An arginine, long and positively charged, projects from a helix beside the hydrophobic strand residues at this site on a bacterial fluoroacetyl-CoA-specific thioesterase-like domain-containing protein. Elsewhere in the site, a glutamate leads into a glycine and lysine loop.

Target sequence: MSQKLKQNQTSEAVLTVKPSDLASALPLTSEDSFPEVFATSRMIALMELAAARMMKPLLKQEELSVGVGVNIIHTAATTVGEEVKAVARFLKLEGKLYHFSVEVFDNGGLVGKGEHTRAIVATERLINSAKKRLNKEL

Starting minibinder, 87 residues: NDDEDLKKLSEEELMRRFAAMVLEGSRESLVALLDFVERSGNKSLEKRYDDSHQLAITAMFQGQGSSVDDYFKLLRKHFIEAYRRSQ

Co-folded model of the target and the binder:
């Protein structure tokens, strides 16, 4: 019997904001500059981790989940040393697409929210397909 | 009705209903198809659905679609191609 998620089931991911989690860690050159607050890209990563943890029991051997879509708002800044928590909530399965609401909190309350979609992939198939697409220049 | 005992249906009847839902091809029909497959308990149909999903999601990541609707179009395409290969 296939394992199923229950509507409104939740899962979490927590981190303490490190310097490497700040937007100021994102520059690729010295001409890039960003503030010393929790990066939106790192918040999204934490949201994905919360959802992926919920999906882990569903995975067969050689499968992983991947993000298909992210639509979020970052609504408050968080400084280094603060704890942040992402909460994913399962909304529905549409075909084999898993839809979640995602929220992130610090000690001051809600700092980000939105929706996230994930799918289960056969990892080798995905990687081989990516190599094939990128080799078209040969 | 919603409580029909799909486990009593022959393999041939299950396949016929599967094919009919694929040919209808709406997003709603393909969502309902998963429920049909799971309620049937038929492992071959479960595998068929999952194989087509894997092909569809991989095609999405190759740039062949950009929406949930495109995912379902690709899903249907791969169901049909799988049928042709099994003939």
């Amino acid at each position: 019997m296939s394992q199923k998620l229950k509507q409104n089931q939740t899962s979490e991911a927590v981190l303490t904001v490190k310097p490497s989690d700040l937007a100021s860690a994102l520059p690729l050159t010295s001409e890039d500059s960003f503030p010393e607050v929790f990066a939106t890209s790192r918040m999204i990563a934490l949201m994905e981790l919360a959802a992926a943890r919920m999906m882990k029991p569903l995975l067969k051997q050689e499968e992983l989940s991947v993000g298909v879509g992210v639509n979020i708002i970052h609504t408050a800044a968080t400084t280094v040393g603060e704890e942040v928590k992402a909460v994913a909530r399962f909304l529905k399965l549409e075909g084999k697409l898993y839809h979640f609401s995602v929220e992130v909190f610090d000690n001051g309350g809600l700092v980000g929210k939105g929706e996230h979609t994930r799918a289960i992939v056969a990892t080798e198939r995905l990687i081989n397909s990516a190599k094939k697409r990128l080799n078209k220049e040969l | 009705n919603d409580d029909e005992d799909l486990k009593k249906l022959s393999e041939e009847e299950l396949m016929r209903r599967f094919a009919a839902m694929v040919l209808e091809g709406s997003r709603e029909s393909l969502v309902a198809l998963l429920d049909f497959v799971e309620r049937s308990g038929n492992k071959s149909l479960e595998k068929r659905y999952d194989d087509s999903h894997q092909l569809a999601i991989t095609a999405m990541f190759q740039g062949q679609g950009s929406s949930v609707d495109d995912y379902f179009k690709l899903l249907r395409k791969h169901f049909i191609e799988a049928y042709r290969r099994s003939q």

The binder's third helix runs along target residues Ala119 to Ser129, including that arginine, Arg125, while its second and fourth helices meet target Glu94 to Leu97. All structures and effects on binding described here are computed predictions, not laboratory measurements. Each mutant is made from the running best and compared with it, and only mutations that improve on it are carried forward.

## Position 27

With glutamine in place of Arg27, the design ranks far lower. Arginine on the second helix forms a salt bridge with target Glu94. The mutant cannot be placed confidently on the target, suggesting that a neutral amide is no substitute for that charge.

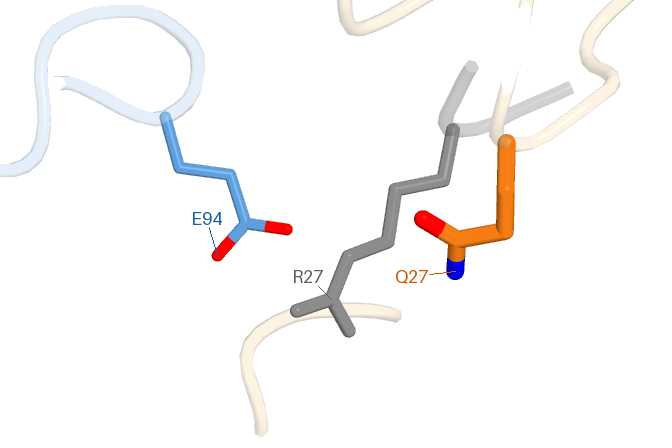
Glutamine (orange) in place of Arg27 (gray) beside target Glu94 (blue), with the mutant laid onto the earlier design's pose. Each close-up shows one of several predicted models, with close polar atoms joined by dashes; the text counts only contacts that most of the models share.

## Position 55

Aspartate in place of Leu55 comes out ahead in the prediction and becomes the running best. Leucine on the third helix only grazes target Arg125, whereas aspartate forms a salt bridge with it, the likely source of the gain.

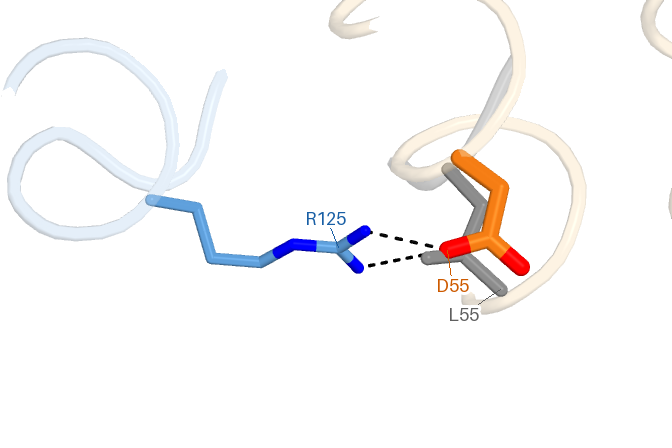
Aspartate in place of Leu55, beside target Arg125.

## Position 34

Valine in place of Leu34 underperforms in silico. From the second helix, leucine rests against target Gly95 and Lys96; the shorter valine reaches only Gly95. Its branched side chain also suits helices poorly, which may matter more than the lost contact.

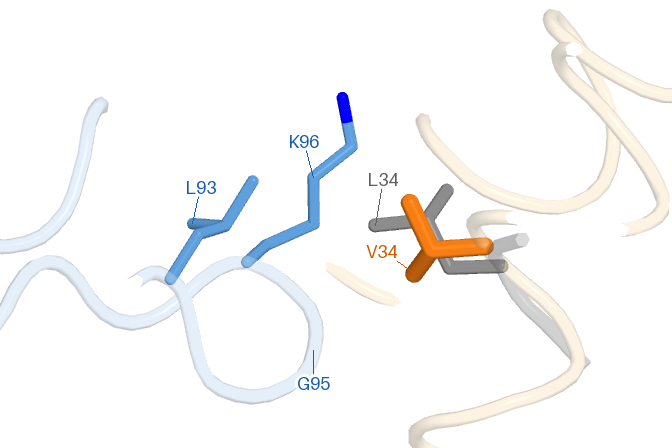
Valine in place of Leu34, near target Leu93, Gly95 and Lys96.

## Position 62

Serine in place of Gln62 ranks about level and is not kept. Glutamine on the third helix hydrogen-bonds to target Ser129, while serine only brushes Ser129 and Arg133. Binder Phe61 gains contact with target Val68, so the hydrogen bond seems either dispensable or offset.

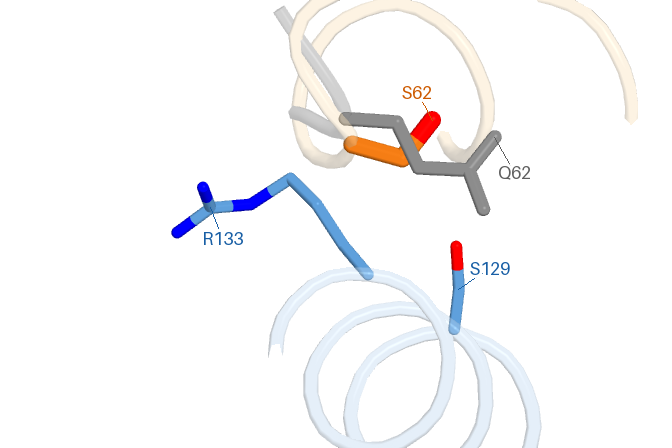
Serine in place of Gln62, near target Ser129 and Arg133.

## Position 53

Tryptophan in place of His53 is far inferior by the score. Histidine on the third helix lies against target Lys96 and hydrogen-bonds to the backbone of target Ile120. No reliable binding mode emerges with tryptophan, whose larger ring probably cannot reproduce that fit.

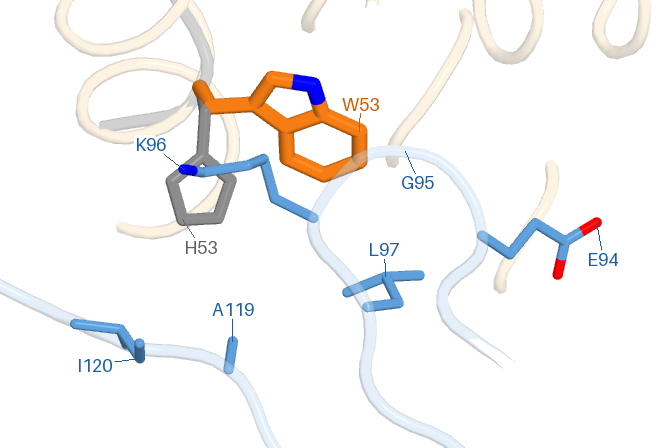
Tryptophan in place of His53, among target Glu94 to Leu97, Ala119 and Ile120.

## Positions 38, 53 and 68

Lysine in place of Glu38, leucine in place of His53 and isoleucine in place of binder Val68 together fall far behind in the prediction. The original residues respectively pair with target Lys4, bond to the Ile120 backbone and touch Leu97. The mutant's placement is uncertain; charge reversal and leucine's inability to form the hydrogen bond are both plausible causes.

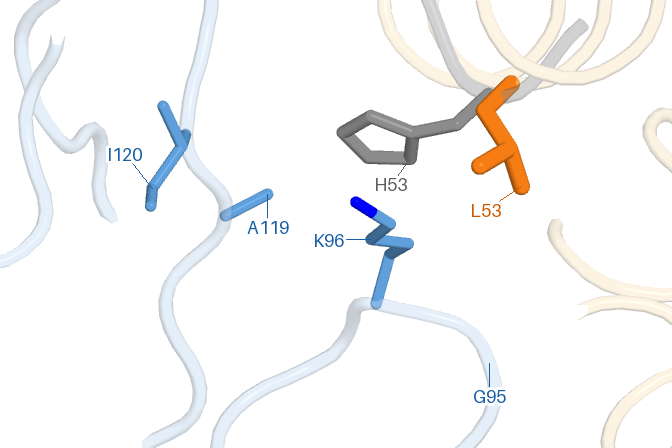
Leucine in place of His53, near target Gly95, Lys96, Ala119 and Ile120.

## Positions 50, 51, 53 and 68

This mutant has glutamate in place of Asp50, glycine in place of Asp51, leucine in place of His53 and isoleucine in place of Val68. It ranks far lower, without a dependable docked structure. Asp50 originally pairs with target Lys96, and Asp51 skims target Arg125. Suspicion again falls on losing histidine, although the isoleucine also recurs and glycine may loosen the third helix.

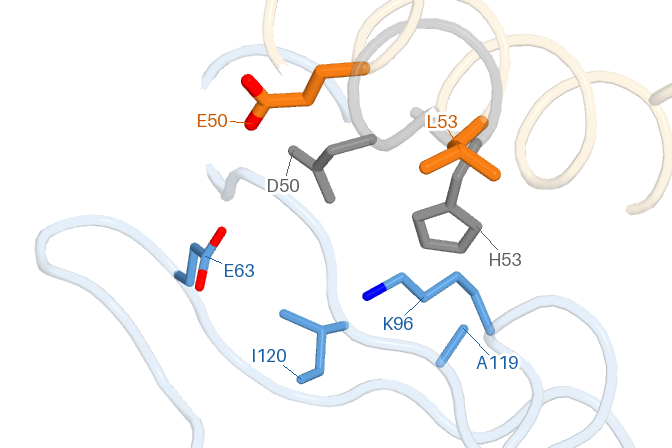
Leucine in place of His53 and glutamate in place of Asp50, near target Glu63, Lys96 and Ile120.

## Positions 31, 58 and 62

With alanine in place of Val31, phenylalanine in place of Thr58 and serine in place of Gln62, the mutant outperforms the running best in silico and replaces it. Where threonine scarcely meets the target, the ring spreads from the third helix across target Val121, Arg125, Leu126 and Ser129. Ala31 still touches target Glu94, and Ser62 meets target Arg133 instead of Ser129.

Binder Asp51 gains a salt bridge to Arg125, and binder Gln54 settles against that arginine while losing its bond to target Ile120. The aromatic packing is an attractive explanation, but its contribution is not isolated.

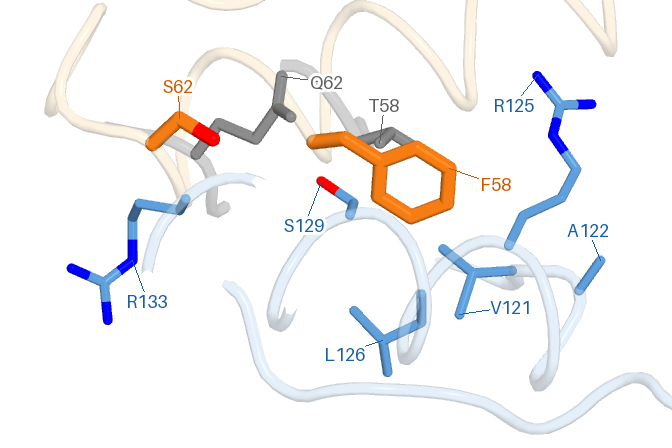
Phenylalanine in place of Thr58 and serine in place of Gln62, near target Val121, Arg125, Leu126 and Arg133.

## Positions 58, 62 and 72

Glutamine in place of Phe58, arginine in place of Ser62 and isoleucine in place of Phe72 rank far lower together. Glutamine retains only target Arg125, and arginine keeps the contact with target Arg133. On the fourth helix, isoleucine hardly reaches target Glu94 and Gly95, which Phe72 covers. Reduced packing at both aromatic positions may explain the drop.

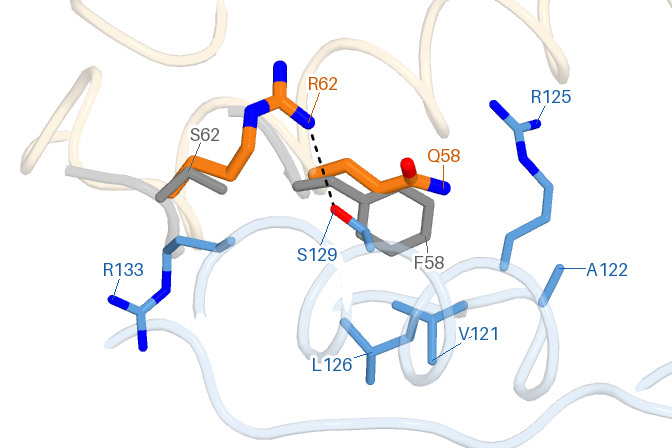
Glutamine in place of Phe58 and arginine in place of Ser62, near target Arg125 and Arg133.

## Positions 48, 54, 58 and 62

Methionine in place of Arg48, asparagine in place of Gln54, isoleucine in place of Phe58 and glutamine in place of Ser62 give a mutant inferior by the score. Position 48 has no lasting target contact either way. Asn54 keeps the bond to the target's Ala122 backbone but loses its packing, and Ile58 touches only target Arg125. Gln62 regains target Ser129, while binder Asp51 loses its salt bridge. Thinner coverage around target Val121 may contribute.

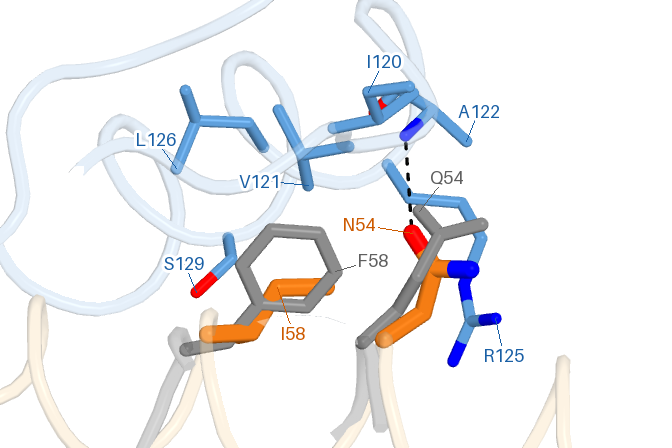
Isoleucine in place of Phe58 and asparagine in place of Gln54, near target Val121, Ala122 and Arg125.

## Position 66

Aspartate in place of Ser66 leaves the ranking essentially unchanged and is not retained. Neither side chain steadily engages the target from this binder loop.

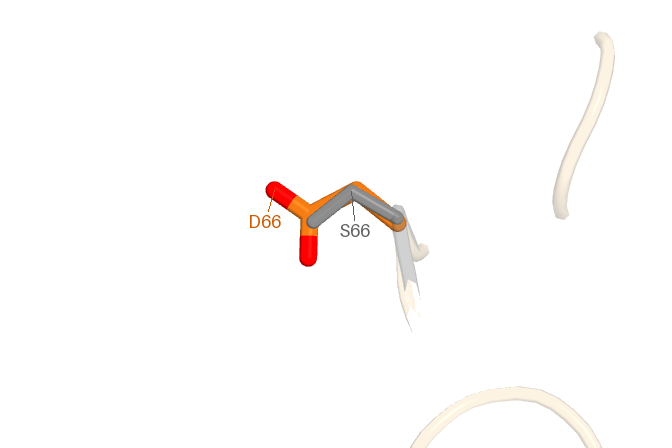
Aspartate in place of Ser66, with no target residue close enough to draw.

## Positions 31, 55 and 58

Leucine in place of Ala31, glutamate in place of Asp55 and leucine in place of Phe58 underperform greatly in silico. Position 31 still touches target Glu94, and Glu55 preserves the bridge to target Arg125. Leu58 keeps target Arg125 and Leu126 but misses Val121 and Ser129. Either the lost ring or added bulk at 31 could contribute.

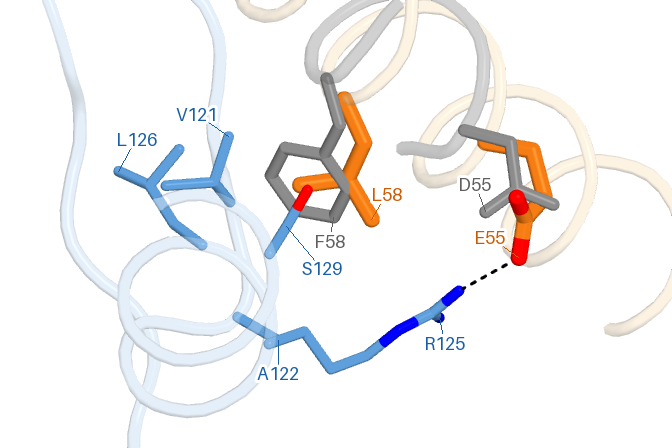
Leucine in place of Phe58 and glutamate in place of Asp55, near target Val121, Arg125 and Leu126.

## Position 33

Alanine in place of Leu33 comes out far behind in the prediction. Neither residue steadily touches the target, so the contacts do not explain this. Leucine may support the second helix within the binder's own fold.

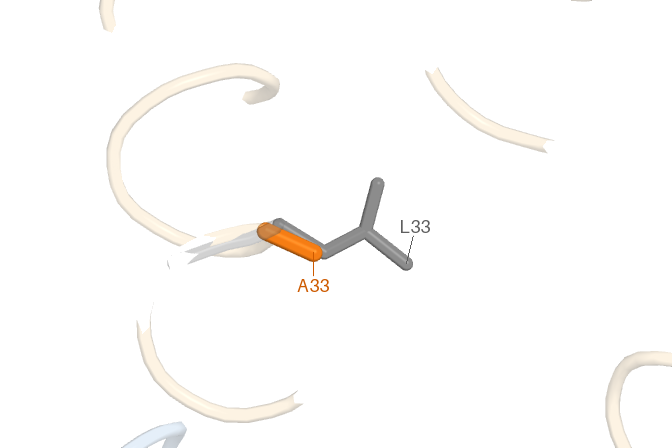
Alanine in place of Leu33, with no target residue near enough to show.

## Positions 7, 34, 38 and 43

Arginine in place of Lys7, alanine in place of Leu34, asparagine in place of Glu38 and glutamate in place of Lys43 are together superior by the score, and all are carried forward. Positions 7, in a loop, and 43, on the third helix, make no steady target contact. Ala34 keeps target Gly95 but loses Lys96, Asn38 gives up the salt bridge to target Lys4, and binder Phe72 leaves Gly95.

These losses do not explain the gain. They do suggest that valine's earlier showing at 34 reflects more than the missing Lys96 contact.

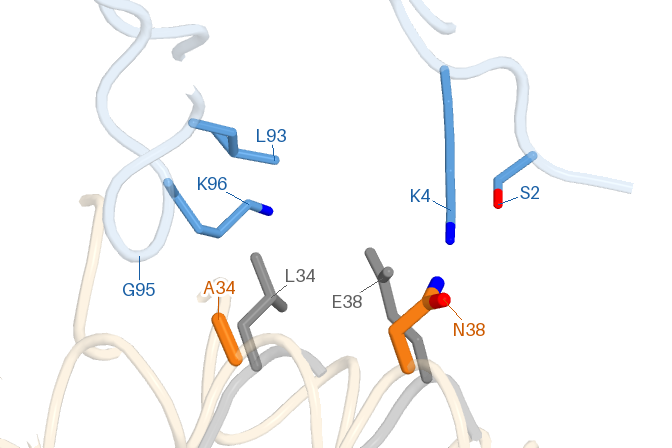
Alanine in place of Leu34 and asparagine in place of Glu38, near target Ser2, Lys4, Gly95 and Lys96.

## Position 31

With lysine in place of Ala31, the mutant ranks far lower. Simple packing on target Glu94 becomes a salt bridge, and binder Phe72 regains target Gly95, so contacts alone give no reason. A long cation may crowd or repel binder Arg27, a helical turn away, which pairs with the same glutamate.

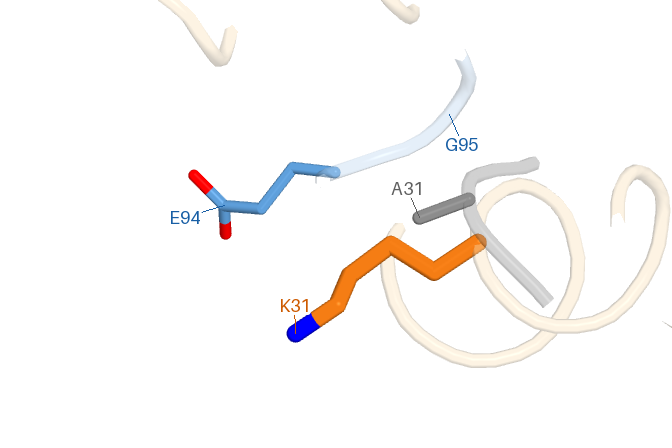
Lysine in place of Ala31, beside target Glu94 and Gly95.

## Position 72

Lysine in place of Phe72 is far inferior by the score. The ring lies against target Glu94, and with lysine no confident complex is predicted. This position appears to need aromatic bulk more than a complementary charge.

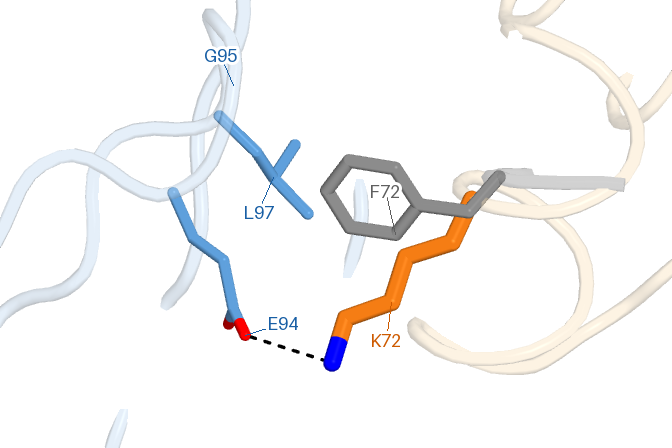
Lysine in place of Phe72, near target Glu94, Gly95 and Leu97.

## Positions 27, 58, 62 and 72

Tyrosine in place of Arg27, methionine in place of Phe58, aspartate in place of Ser62 and alanine in place of Phe72 come out far behind in the prediction, with no trustworthy placement. The mutations remove the charge and ring facing target Glu94, the ring over target Val121 and Leu126, and the serine beside target Arg133. The single mutants at 27 and 72 suggest that either loss could suffice.

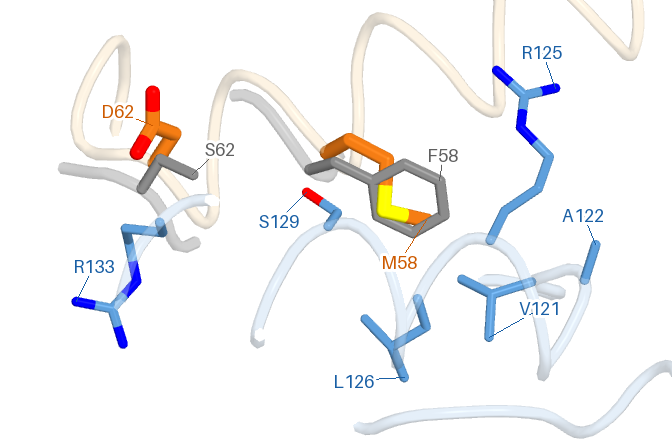
Methionine in place of Phe58 and aspartate in place of Ser62, near target Val121, Arg125, Leu126 and Arg133.

## The resulting design

The best design overall carries Arg7, Ala31, Ala34, Asn38, Glu43, Asp55, Phe58 and Ser62. It ranks far higher than the start, and its interface is confidently predicted.

Final sequence: NDDEDLRKLSEEELMRRFAAMVLEGSRESLAALADFVNRSGNESLEKRYDDSHQDAIFAMFSGQGSSVDDYFKLLRKHFIEAYRRSQ

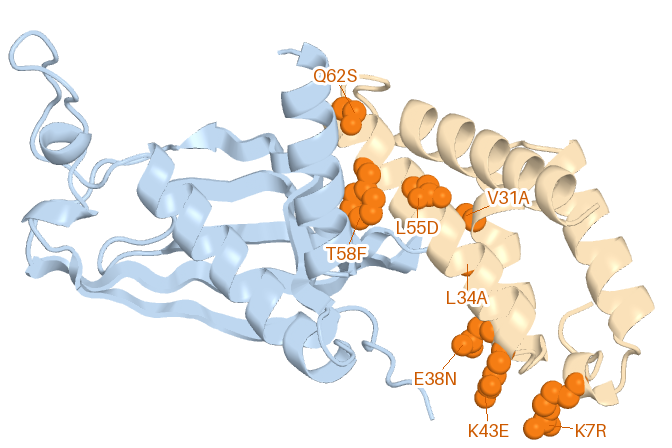
The final complex, with the target pale blue, the binder pale orange and side chains that differ from the start as orange spheres.

The predictions favor a binder that surrounds target Arg125 with carboxylates and packing: aspartate at 55, joined by Asp51, and phenylalanine at 58 reaching Val121 and Leu126, though that ring is only ever varied alongside other mutations. Binder His53 and Gln54 supply hydrogen bonds to the target backbone, while the untested Ile57 and Phe61 add hydrophobic contact. Around target Glu94, the favored binder residues are arginine at 27, phenylalanine at 72 and a small side chain at 31.

The predictions disfavor replacing binder Arg27, His53 or the rings at 58 and 72, trimming Leu33, and placing valine at 34 or lysine at 31, even though that lysine adds a salt bridge. Binder positions 62 and 66 appear more tolerant.